# A nanobody against an Aeromonas hydrophila AMP-binding enzyme

Target, the AMP-binding enzyme (possibly a single domain): SWGENIQPETIEQRLVDHPAVAQALVVPMPSDEWGQRPAAFIDWHGEPVPDSELAAWIRNALPGFMVPDHWLPWPDLGGNLKPSRQRLGKIAQQQTTRARQAE

Starting nanobody, numbered sequentially like the target: QVQLVESGGGLVQAGGSLRLSCAASGFTLSTLSTRWYRQAPGKEREWVAAIDSDGSITYYADSVKGRFTISRDNAKNTVYLQMNSLKPEDTAVYYCNVAKLGDSSYTTQYWGQGTQVTVSA

Computed backbone of the complex, before any changes:
Amino acid sequence: SWGENIQPETIEQRLVDHPAVAQALVVPMPSDEWGQRPAAFIDWHGEPVPDSELAAWIRNALPGFMVPDHWLPWPDLGGNLKPSRQRLGKIAQQQTTRARQAE
Amino acid sequence: QVQLVESGGGLVQAGGSLRLSCAASGFTLSTLSTRWYRQAPGKEREWVAAIDSDGSITYYADSVKGRFTISRDNAKNTVYLQMNSLKPEDTAVYYCNVAKLGDSSYTTQYWGQGTQVTVSA
């Protein structure tokens, strides 16, 4: 599970080691099977690469359970807001709620 | 004790070439992606190029693609930026950068002091 077996910082470090990635933040996101699973927000230097490439990049160096289930674009926080794990965590939870309500 | 040191900057005429070096001390570059950024006076710092830990993957900003080449020599703990076909628009302070996780925060970014590149018309 998230809190005992996954350090989000480890996933973030592997992500920023990919040359296309400028920044990454990993947050918990609800999962029906596993309680909470990693979701990654990615800020790109230039053009994004496919999520499958980042997933393979992580698998090449980290156990498979650390591969994020969700890949989210870096949010537009406005000029005065800084990204944080708490703020991005709220955004991820809101996106899960909106998706379920839209069904 | 942990430092990144850029070198190789200078004054060069348009069309010329320079090779910048980024040497690390106090930690090892071979486990980290290394990036080059630049900042012209009055402008925001912008990303230029990146190379992965073993040198197999490189990425470049559109403005430098085809003119600049990033490379690494892990035995020397050094990353290079070969800059060819230089333009006055390339005038900036060039910084190397790594992102490495700290104990209780997201990533900690380490920056060198920079090396000045000036391209005259």
């Amino acid at each position: 599970s998230w809190g005992e077996n996954i350090q989000p910082e480890t996933i973030e470090q592997r992500l920023v080691d990919h040359p296309a990635v400028a920044q990454a933040l990993v947050v918990p996101m609800p999962s029906d099977e596993w309680g909470q699973r990693p979701a990654a927000f990615i800020d790109w230097h230039g053009e994004p690469v496919p999520d499958s490439e980042l997933a393979a990049w992580i698998r090449n160096a980290l156990p498979g359970f650390m591969v994020p289930d969700h890949w989210l674009p870096w949010p537009d926080l406005g000029g005065n807001l800084k990204p944080s794990r708490q703020r991005l965590g709220k955004i991820a939870q809101q996106q899960t709620t909106r998706a379920r309500q839209a069904e | 004790q942990v430092q990144l040191v850029e070198s190789g900057g200078g004054l060069v005429q348009a069309g010329g070439s320079l090779r910048l070096s980024c040497a690390a001390s106090g930690f090892t570059l071979s486990t980290l992606s290394t990036r080059w950024y630049r900042q012209a006076p009055g402008k925001e710092r912008e990303w230029v190029a990146a190379i992965d830990s073993d040198g197999s993957i490189t990425y470049y900003a559109d403005s430098v693609k085809g003119r600049f080449t990033i490379s690494r020599d892990n035995a020397k703990n050094t990353v290079y930026l070969q800059m060819n076909s230089l333009k006055p628009e390339d005038t900036a302070v060039y910084y190397c950068n790594v992102a490495k996780l700290g104990d209780s925060s997201y990533t900690t970014q380490y920056w060198g002091q920079g090396t000045q590149v000036t391209v005259s018309a």

All structures and binding outcomes here come from computed models of the interface, not from measurement.

## CDR contacts with helix and strand

Step 1 changes binder Ser33 to Thr and Leu101 to Ile, yielding a design predicted to grip the target much less firmly than the starting nanobody. Ser33 originally rests against target Asp17, while Leu101 lies along target Glu9 and Gln13. The variant has no reliable pose. Both replacements branch close to the backbone, which may be awkward against this helix. The starting design remains the current lead.

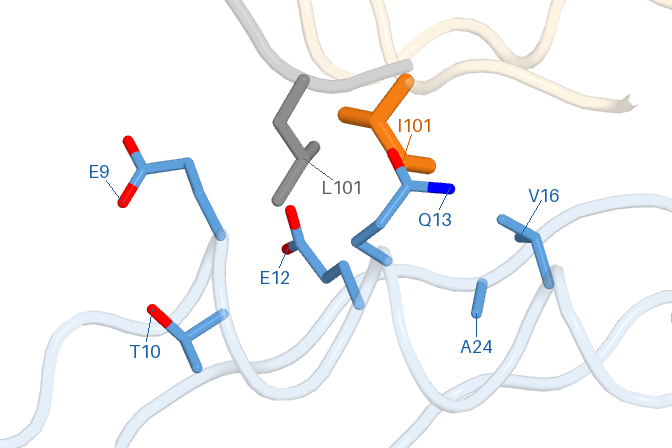
Leu101 to Ile near target Glu9 and Gln13, with the old side chain gray, the new one orange and target residues blue. Here and below, any dashes link polar atoms that lie close in one sampled model; some don't hold up in repeat predictions, and the text doesn't count them.

Step 2 changes binder Arg35 to Gln and Thr107 to Ser. Computationally, the variant binds far worse than the current lead, and its placement is uncertain. Arg35 hydrogen-bonds to the backbone of target Val21 and Ala22, which the shorter Gln may not reach. Ser also lacks the methyl group of Thr107, a residue that contacts target Val16.

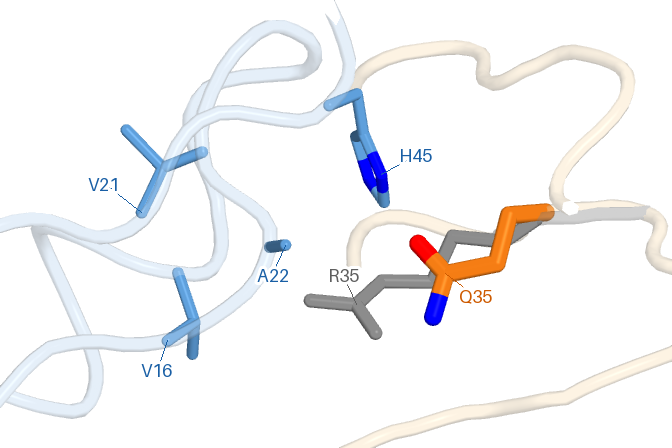
Arg35 to Gln, overlaid on the earlier pose, near target Val21, Ala22 and His45.

Step 3 changes binder Ile57 to Leu and Tyr106 to Leu, and the model estimates diminished binding. In the current lead, these residues lie against target Pro19 and Leu25, respectively. Both replacements are hydrophobic, but no dependable pose emerges to show how either fits.

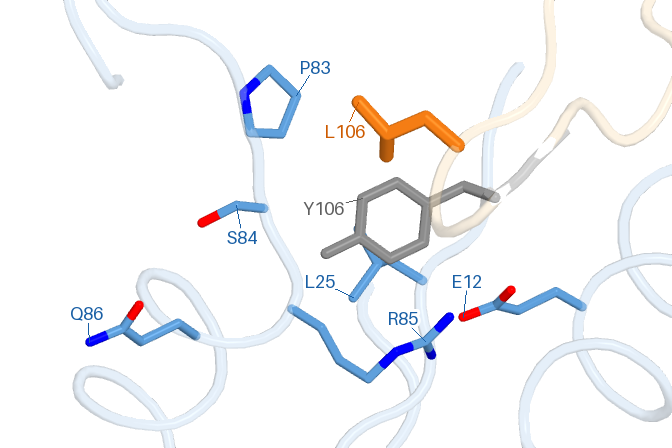
Tyr106 to Leu near target Leu25, Ser84 and Arg85.

Step 4 changes binder Ile51 to Leu and Tyr106 to Phe; predicted binding is much looser. Ile51 only grazes target Pro19, and Phe keeps the ring that meets target Leu25. The missing hydroxyl or altered CDR2 packing could be responsible, but the pose is too uncertain to tell. None of these changes is kept.

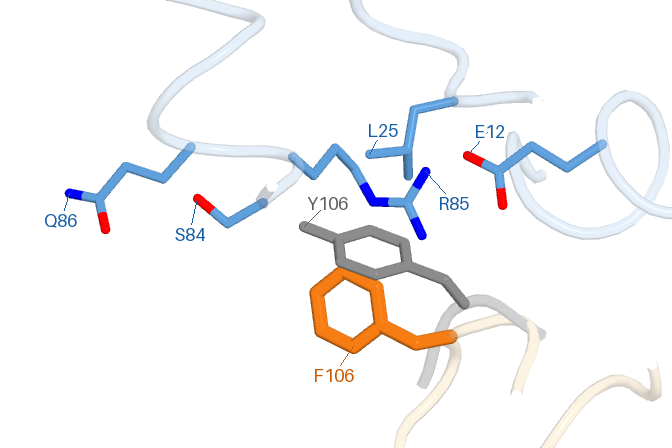
Tyr106 to Phe near target Leu25 and Arg85.

## Around target Gln13, Asp17 and Pro19

Step 5 changes binder Ile57 to Leu and Leu101 to Gly, giving a design predicted to grip more firmly than the current lead. Leu57 keeps the contact with target Pro19 and also reaches target His18 and Trp57, whose rings suit a hydrophobic neighbor. Gly101 gives up side-chain packing but retains the backbone hydrogen bond to target Gln13.

The surroundings shift too. Binder Ser33 gains a backbone hydrogen bond to target Asp17, and binder Asp52 meets target Trp57, though it also approaches the like-charged Asp17. Binder Thr107 leaves target Val16. Since Leu57 also appears in the weaker variant of step 3, the gain cannot be assigned to it alone. Both changes carry forward.

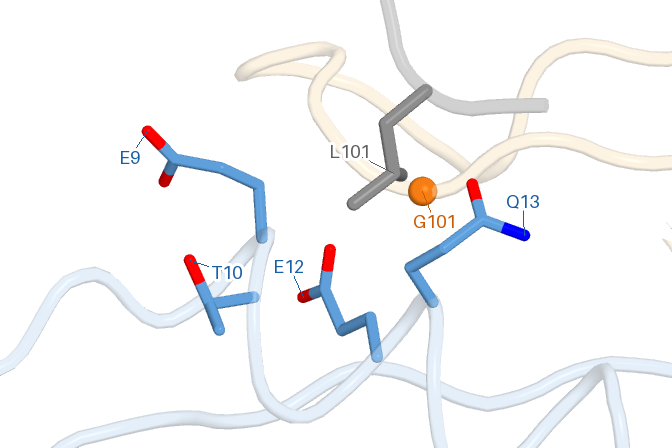
Leu101 to Gly near target Glu9 and Gln13.

Step 6 changes binder Leu32 to Thr and Leu57 to Met. Computed binding is comparable to that of the current lead, which stays in place. Thr32 turns a glancing contact into a hydrogen bond with target Gln13, and Met57 covers the same target residues as Leu. Position 57 appears to accept either hydrophobic shape.

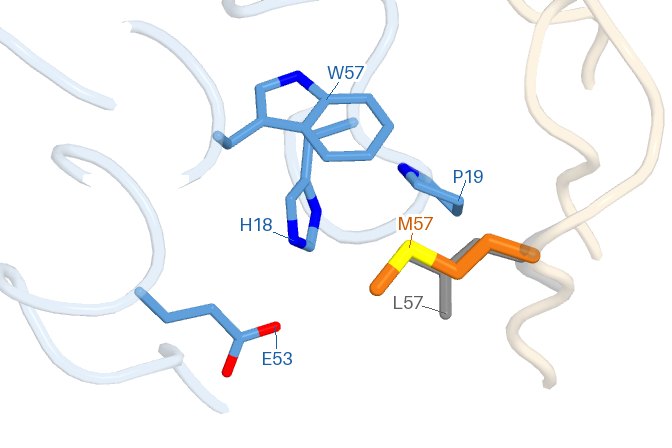
Leu57 to Met beside target His18, Pro19 and Trp57.

Step 7 changes binder Thr31 to Ala and Ser33 to Asn, which the model estimates to weaken binding. Position 31 has little contact either way. Ser33 already hydrogen-bonds to the backbone of target Val16, and Asn extends this to the backbone of target Asp17 and His18. The contacts do not explain the loss, although burying a larger polar group can cost more than its bonds repay.

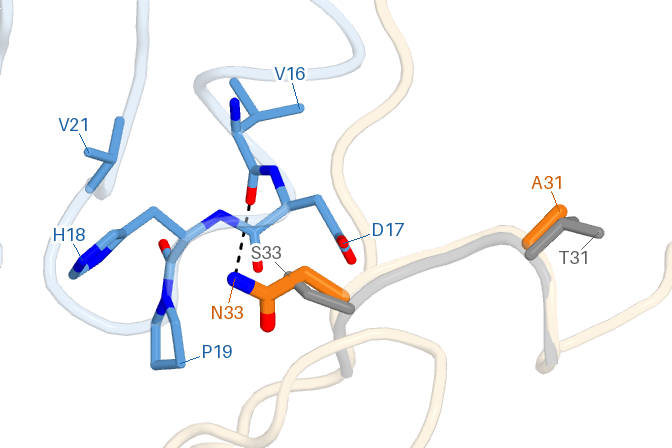
Ser33 to Asn and Thr31 to Ala, with target Val16, Asp17 and His18.

Step 8 changes binder Gly101 to Leu and Gly102 to Asp; the variant is expected to bind far more loosely. Gly101 bonds to target Gln13, and Gly102 skims target Glu9 and Glu12. No convincing pose remains. Asp would bring negative charge toward those glutamates, a plausible penalty, though the restored Leu may contribute.

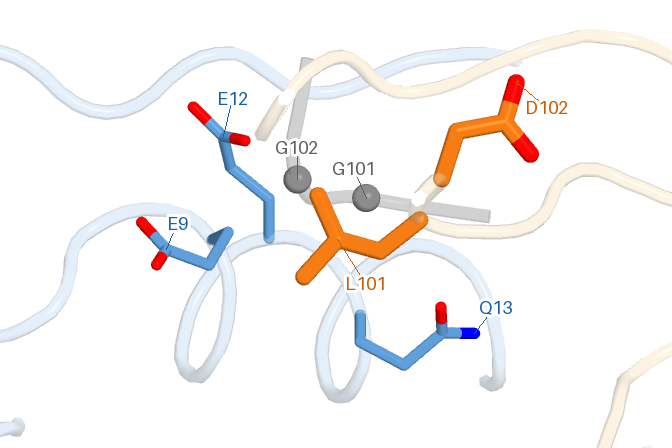
Gly101 to Leu and Gly102 to Asp, overlaid on the earlier pose, near target Glu9, Glu12 and Gln13.

Step 9 changes binder Arg35 to Phe and Gly102 to Tyr, yielding a much weaker predicted grip and no settled pose. Phe cannot donate the hydrogen bonds that Arg35 makes to the backbone of target Val21 and Ala22. Tyr102 also adds bulk where glycine may help the loop turn.

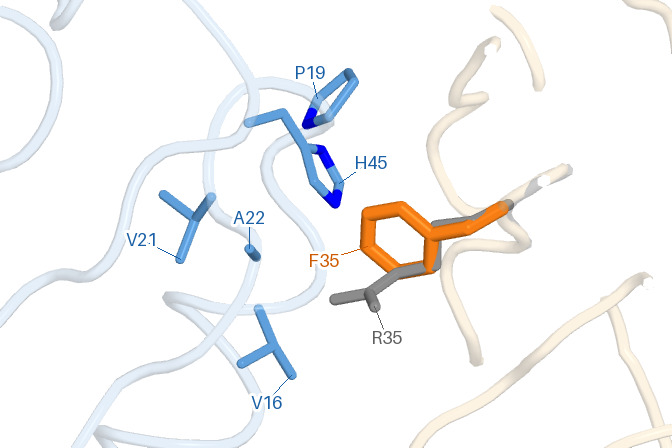
Arg35 to Phe, overlaid on the earlier pose, near target Val21, Ala22 and His45.

Step 10 changes binder Lys100 to Asn and Asp103 to Trp. Computationally, this variant compares very unfavorably with the current lead and cannot be placed reliably. Lys100 merely brushes target Gln13 and Asp103 has no consistent partner, so direct contacts offer little explanation. The shape of CDR3 may be disturbed.

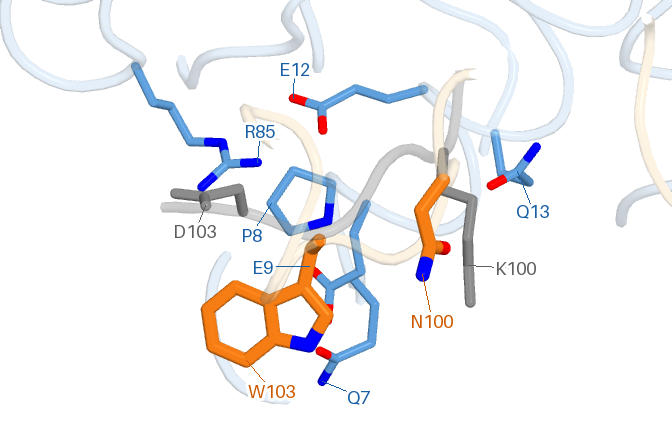
Lys100 to Asn and Asp103 to Trp, overlaid on the earlier pose, near target Glu9, Gln13 and Arg85.

Step 11 changes binder Asp52 to Arg and Gly102 to Asn, and the model estimates a large loss of binding. Arg might relieve the repulsion from target Asp17, but Asp52 also nestles against target Pro19 and Trp57, where a long side chain may not fit. Gly102 is replaced as well, and without a trustworthy pose the cause stays open. The design from step 5 remains the current lead.

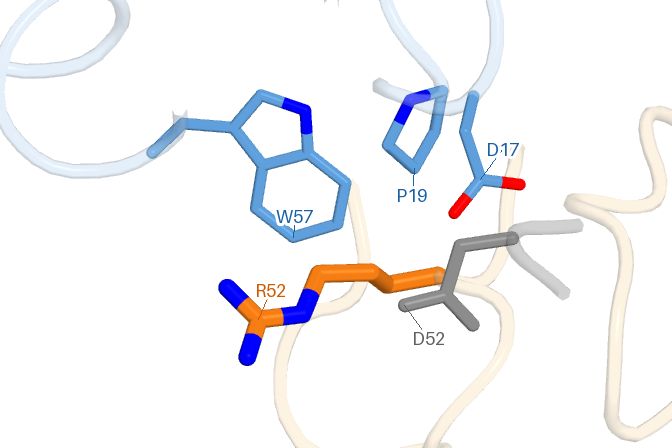
Asp52 to Arg near target Asp17, Pro19 and Trp57.

## CDR3 from target Val16 to Arg85

Step 12 changes binder Ala99 to Pro and Thr107 to Leu; predicted binding is tighter. Where Ala made only light contact, Pro99 presses against target Val16 and forms a backbone hydrogen bond to target Gln13. Leu107 trades a hydrogen bond with the backbone of target Ala24 for packing along target Glu12, Gln13 and Val16. Together they probably cover the helix's nonpolar surface better, and proline may stiffen the loop. Both changes are kept.

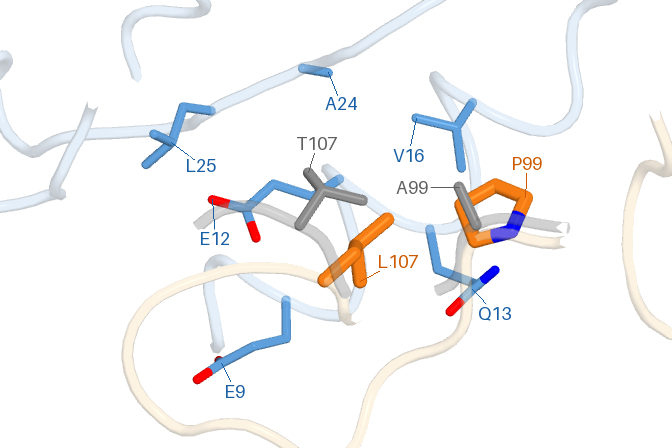
Ala99 to Pro and Thr107 to Leu beside target Glu12, Gln13 and Val16.

Step 13 changes binder Ser105 to Gly and Gln109 to Asn, producing a firmer predicted grip than the current lead's. Ser105 only grazed target Leu25 and Arg85, whereas Gly105 forms a backbone hydrogen bond to Arg85 as binder Ser104 loses its own. Binder Tyr106 now lies against that arginine and hydrogen-bonds to its backbone. Asn109 loses a faint contact with target Ala22. Glycine's flexibility may let the loop settle, though neither change is tested alone. This variant becomes the current lead.

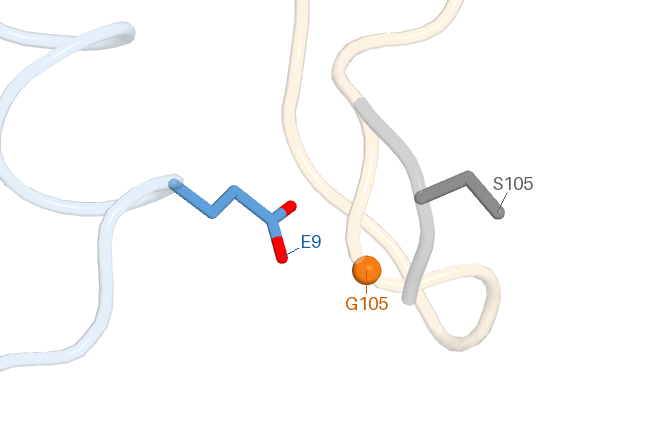
Ser105 to Gly, with the old binder overlaid on the new pose and target Glu9 drawn.

Step 14 changes binder Gly101 to Leu and Tyr106 to Leu. Computed binding is worse than the current lead's, so neither is kept. Leu101 contacts target Glu9 but loses the backbone bond to target Gln13. Leu106 gives up tyrosine's contacts with target Leu25, Ser84 and Arg85, and binder Gly105 loses its bond to Arg85. This edge of the site seems to need tyrosine's reach and polarity.

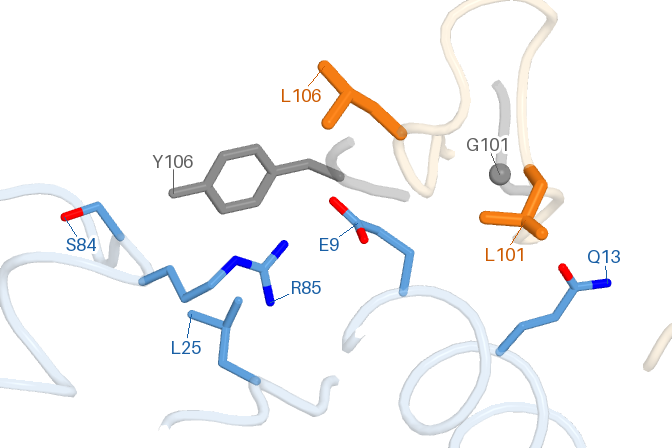
Gly101 to Leu and Tyr106 to Leu near target Gln13, Leu25 and Arg85.

## The His18 loop and the neighboring helix

Step 15 changes binder Arg35 to Ser and Tyr59 to Phe, and the model estimates sharply diminished binding, with no dependable pose. Phe retains the ring that covers target His18, Pro19, Ala20 and Val49, but Ser is probably too short for arginine's bonds to the target backbone. That makes position 35 the likelier cause, without excluding a role for the tyrosine hydroxyl.

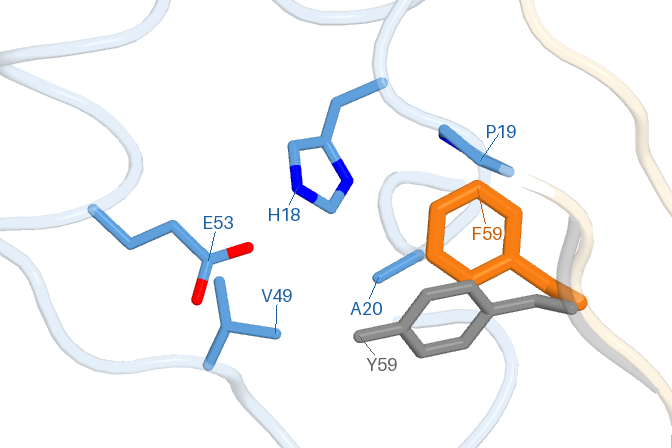
Tyr59 to Phe, overlaid on the earlier pose, near target His18, Pro19, Ala20 and Val49.

Step 16 changes binder Asp52 to Met and Tyr59 to Gln; the variant is predicted to bind far more loosely. Met52 removes the charge conflict and still meets target Trp57, but leaves target Asp17 and Pro19. Gln59 loses target His18 and Val49. Binder Leu57 also parts from His18, and binder Ser33 loses its backbone bond to Asp17. Poorer coverage of this loop apparently outweighs the contacts gained elsewhere.

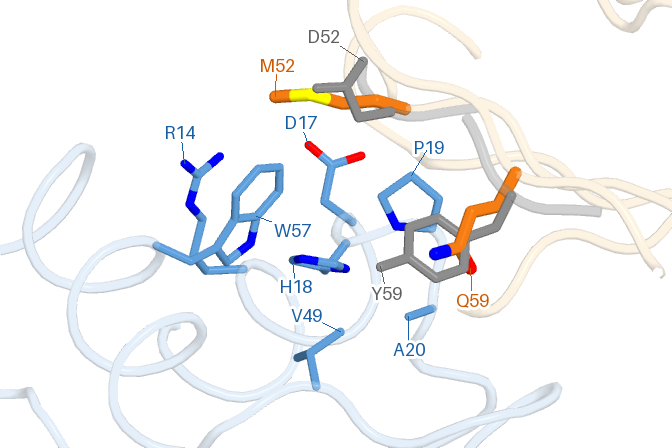
Asp52 to Met and Tyr59 to Gln around target Asp17, His18, Pro19 and Val49.

Step 17 changes binder Leu32 to Phe and Ser33 to Asn, yielding a much weaker predicted grip. Phe32, like Leu, only skims target Gln13 and Asp17, while Asn33 adds a hydrogen bond to the Asp17 backbone. The contacts leave the drop unexplained, but Asn33 again accompanies a loss. The current lead is unchanged.

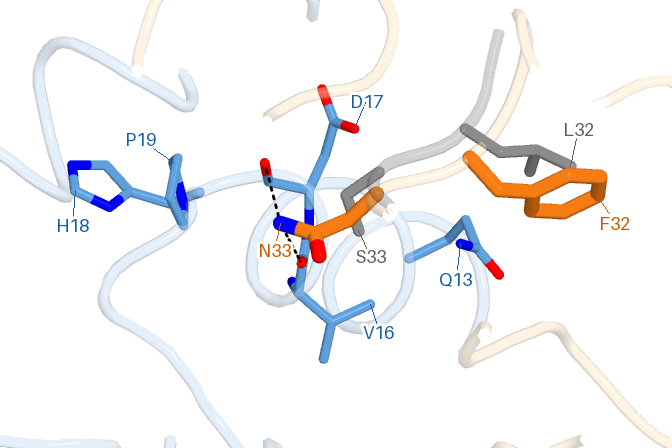
Leu32 to Phe and Ser33 to Asn near target Gln13, Val16 and Asp17.

Step 18 changes binder Gly101 to Arg and Gly105 to Arg. Computationally, the variant binds comparably to the current lead and is not adopted. Arg101 adds a salt bridge to target Glu9 and hydrogen bonds to target Gln7 and Thr10. Both arginines preserve the glycines' backbone bonds, to target Gln13 and Arg85, suggesting that these bonds matter more than side-chain size.

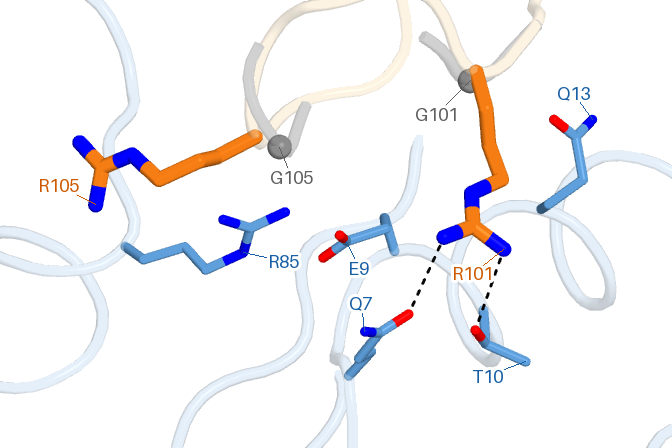
Gly101 to Arg and Gly105 to Arg near target Gln7, Glu9, Gln13 and Arg85.

## The interface as a whole

The best design comes from step 13 and carries Ile57 to Leu, Ala99 to Pro, Leu101 to Gly, Ser105 to Gly, Gln109 to Asn and Thr107 to Leu. Its interface is modelled with confidence, and its predicted binding is far better than the starting nanobody's.

Its sequence: QVQLVESGGGLVQAGGSLRLSCAASGFTLSTLSTRWYRQAPGKEREWVAAIDSDGSLTYYADSVKGRFTISRDNAKNTVYLQMNSLKPEDTAVYYCNVPKGGDSGYLTNYWGQGTQVTVSA

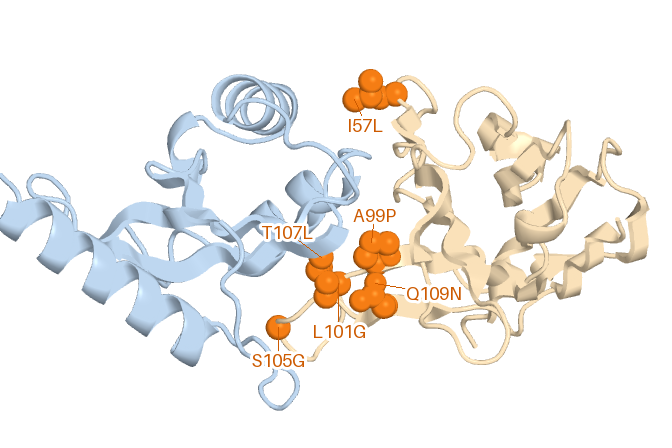
The final complex, with the target pale blue, the binder pale orange and side chains that differ from the start as orange spheres.

Because every step pairs changes, preferences at single positions are inferences. Around target His18 and Pro19, the predictions favor Leu or Met at binder position 57, aromatic Tyr59, and compact Ser33 and Asp52. They also favor keeping binder Arg35, a long hydrogen-bond donor that reaches the backbone of target Val21 and Ala22.

In CDR3, the predictions favor nonpolar Pro99 and Leu107 over target Val16, and Tyr106 against target Leu25 and Arg85. Binder positions 101 and 105 should preserve their backbone hydrogen bonds, as Gly and Arg both do.

They argue against Asn at binder position 33 and against replacing Arg35, Asp52, Tyr59, Gly102 or Tyr106 with the residues tried here. Extra polar contacts alone do not ensure better predicted binding; this target appears to reward close packing that keeps the backbone hydrogen bonds intact.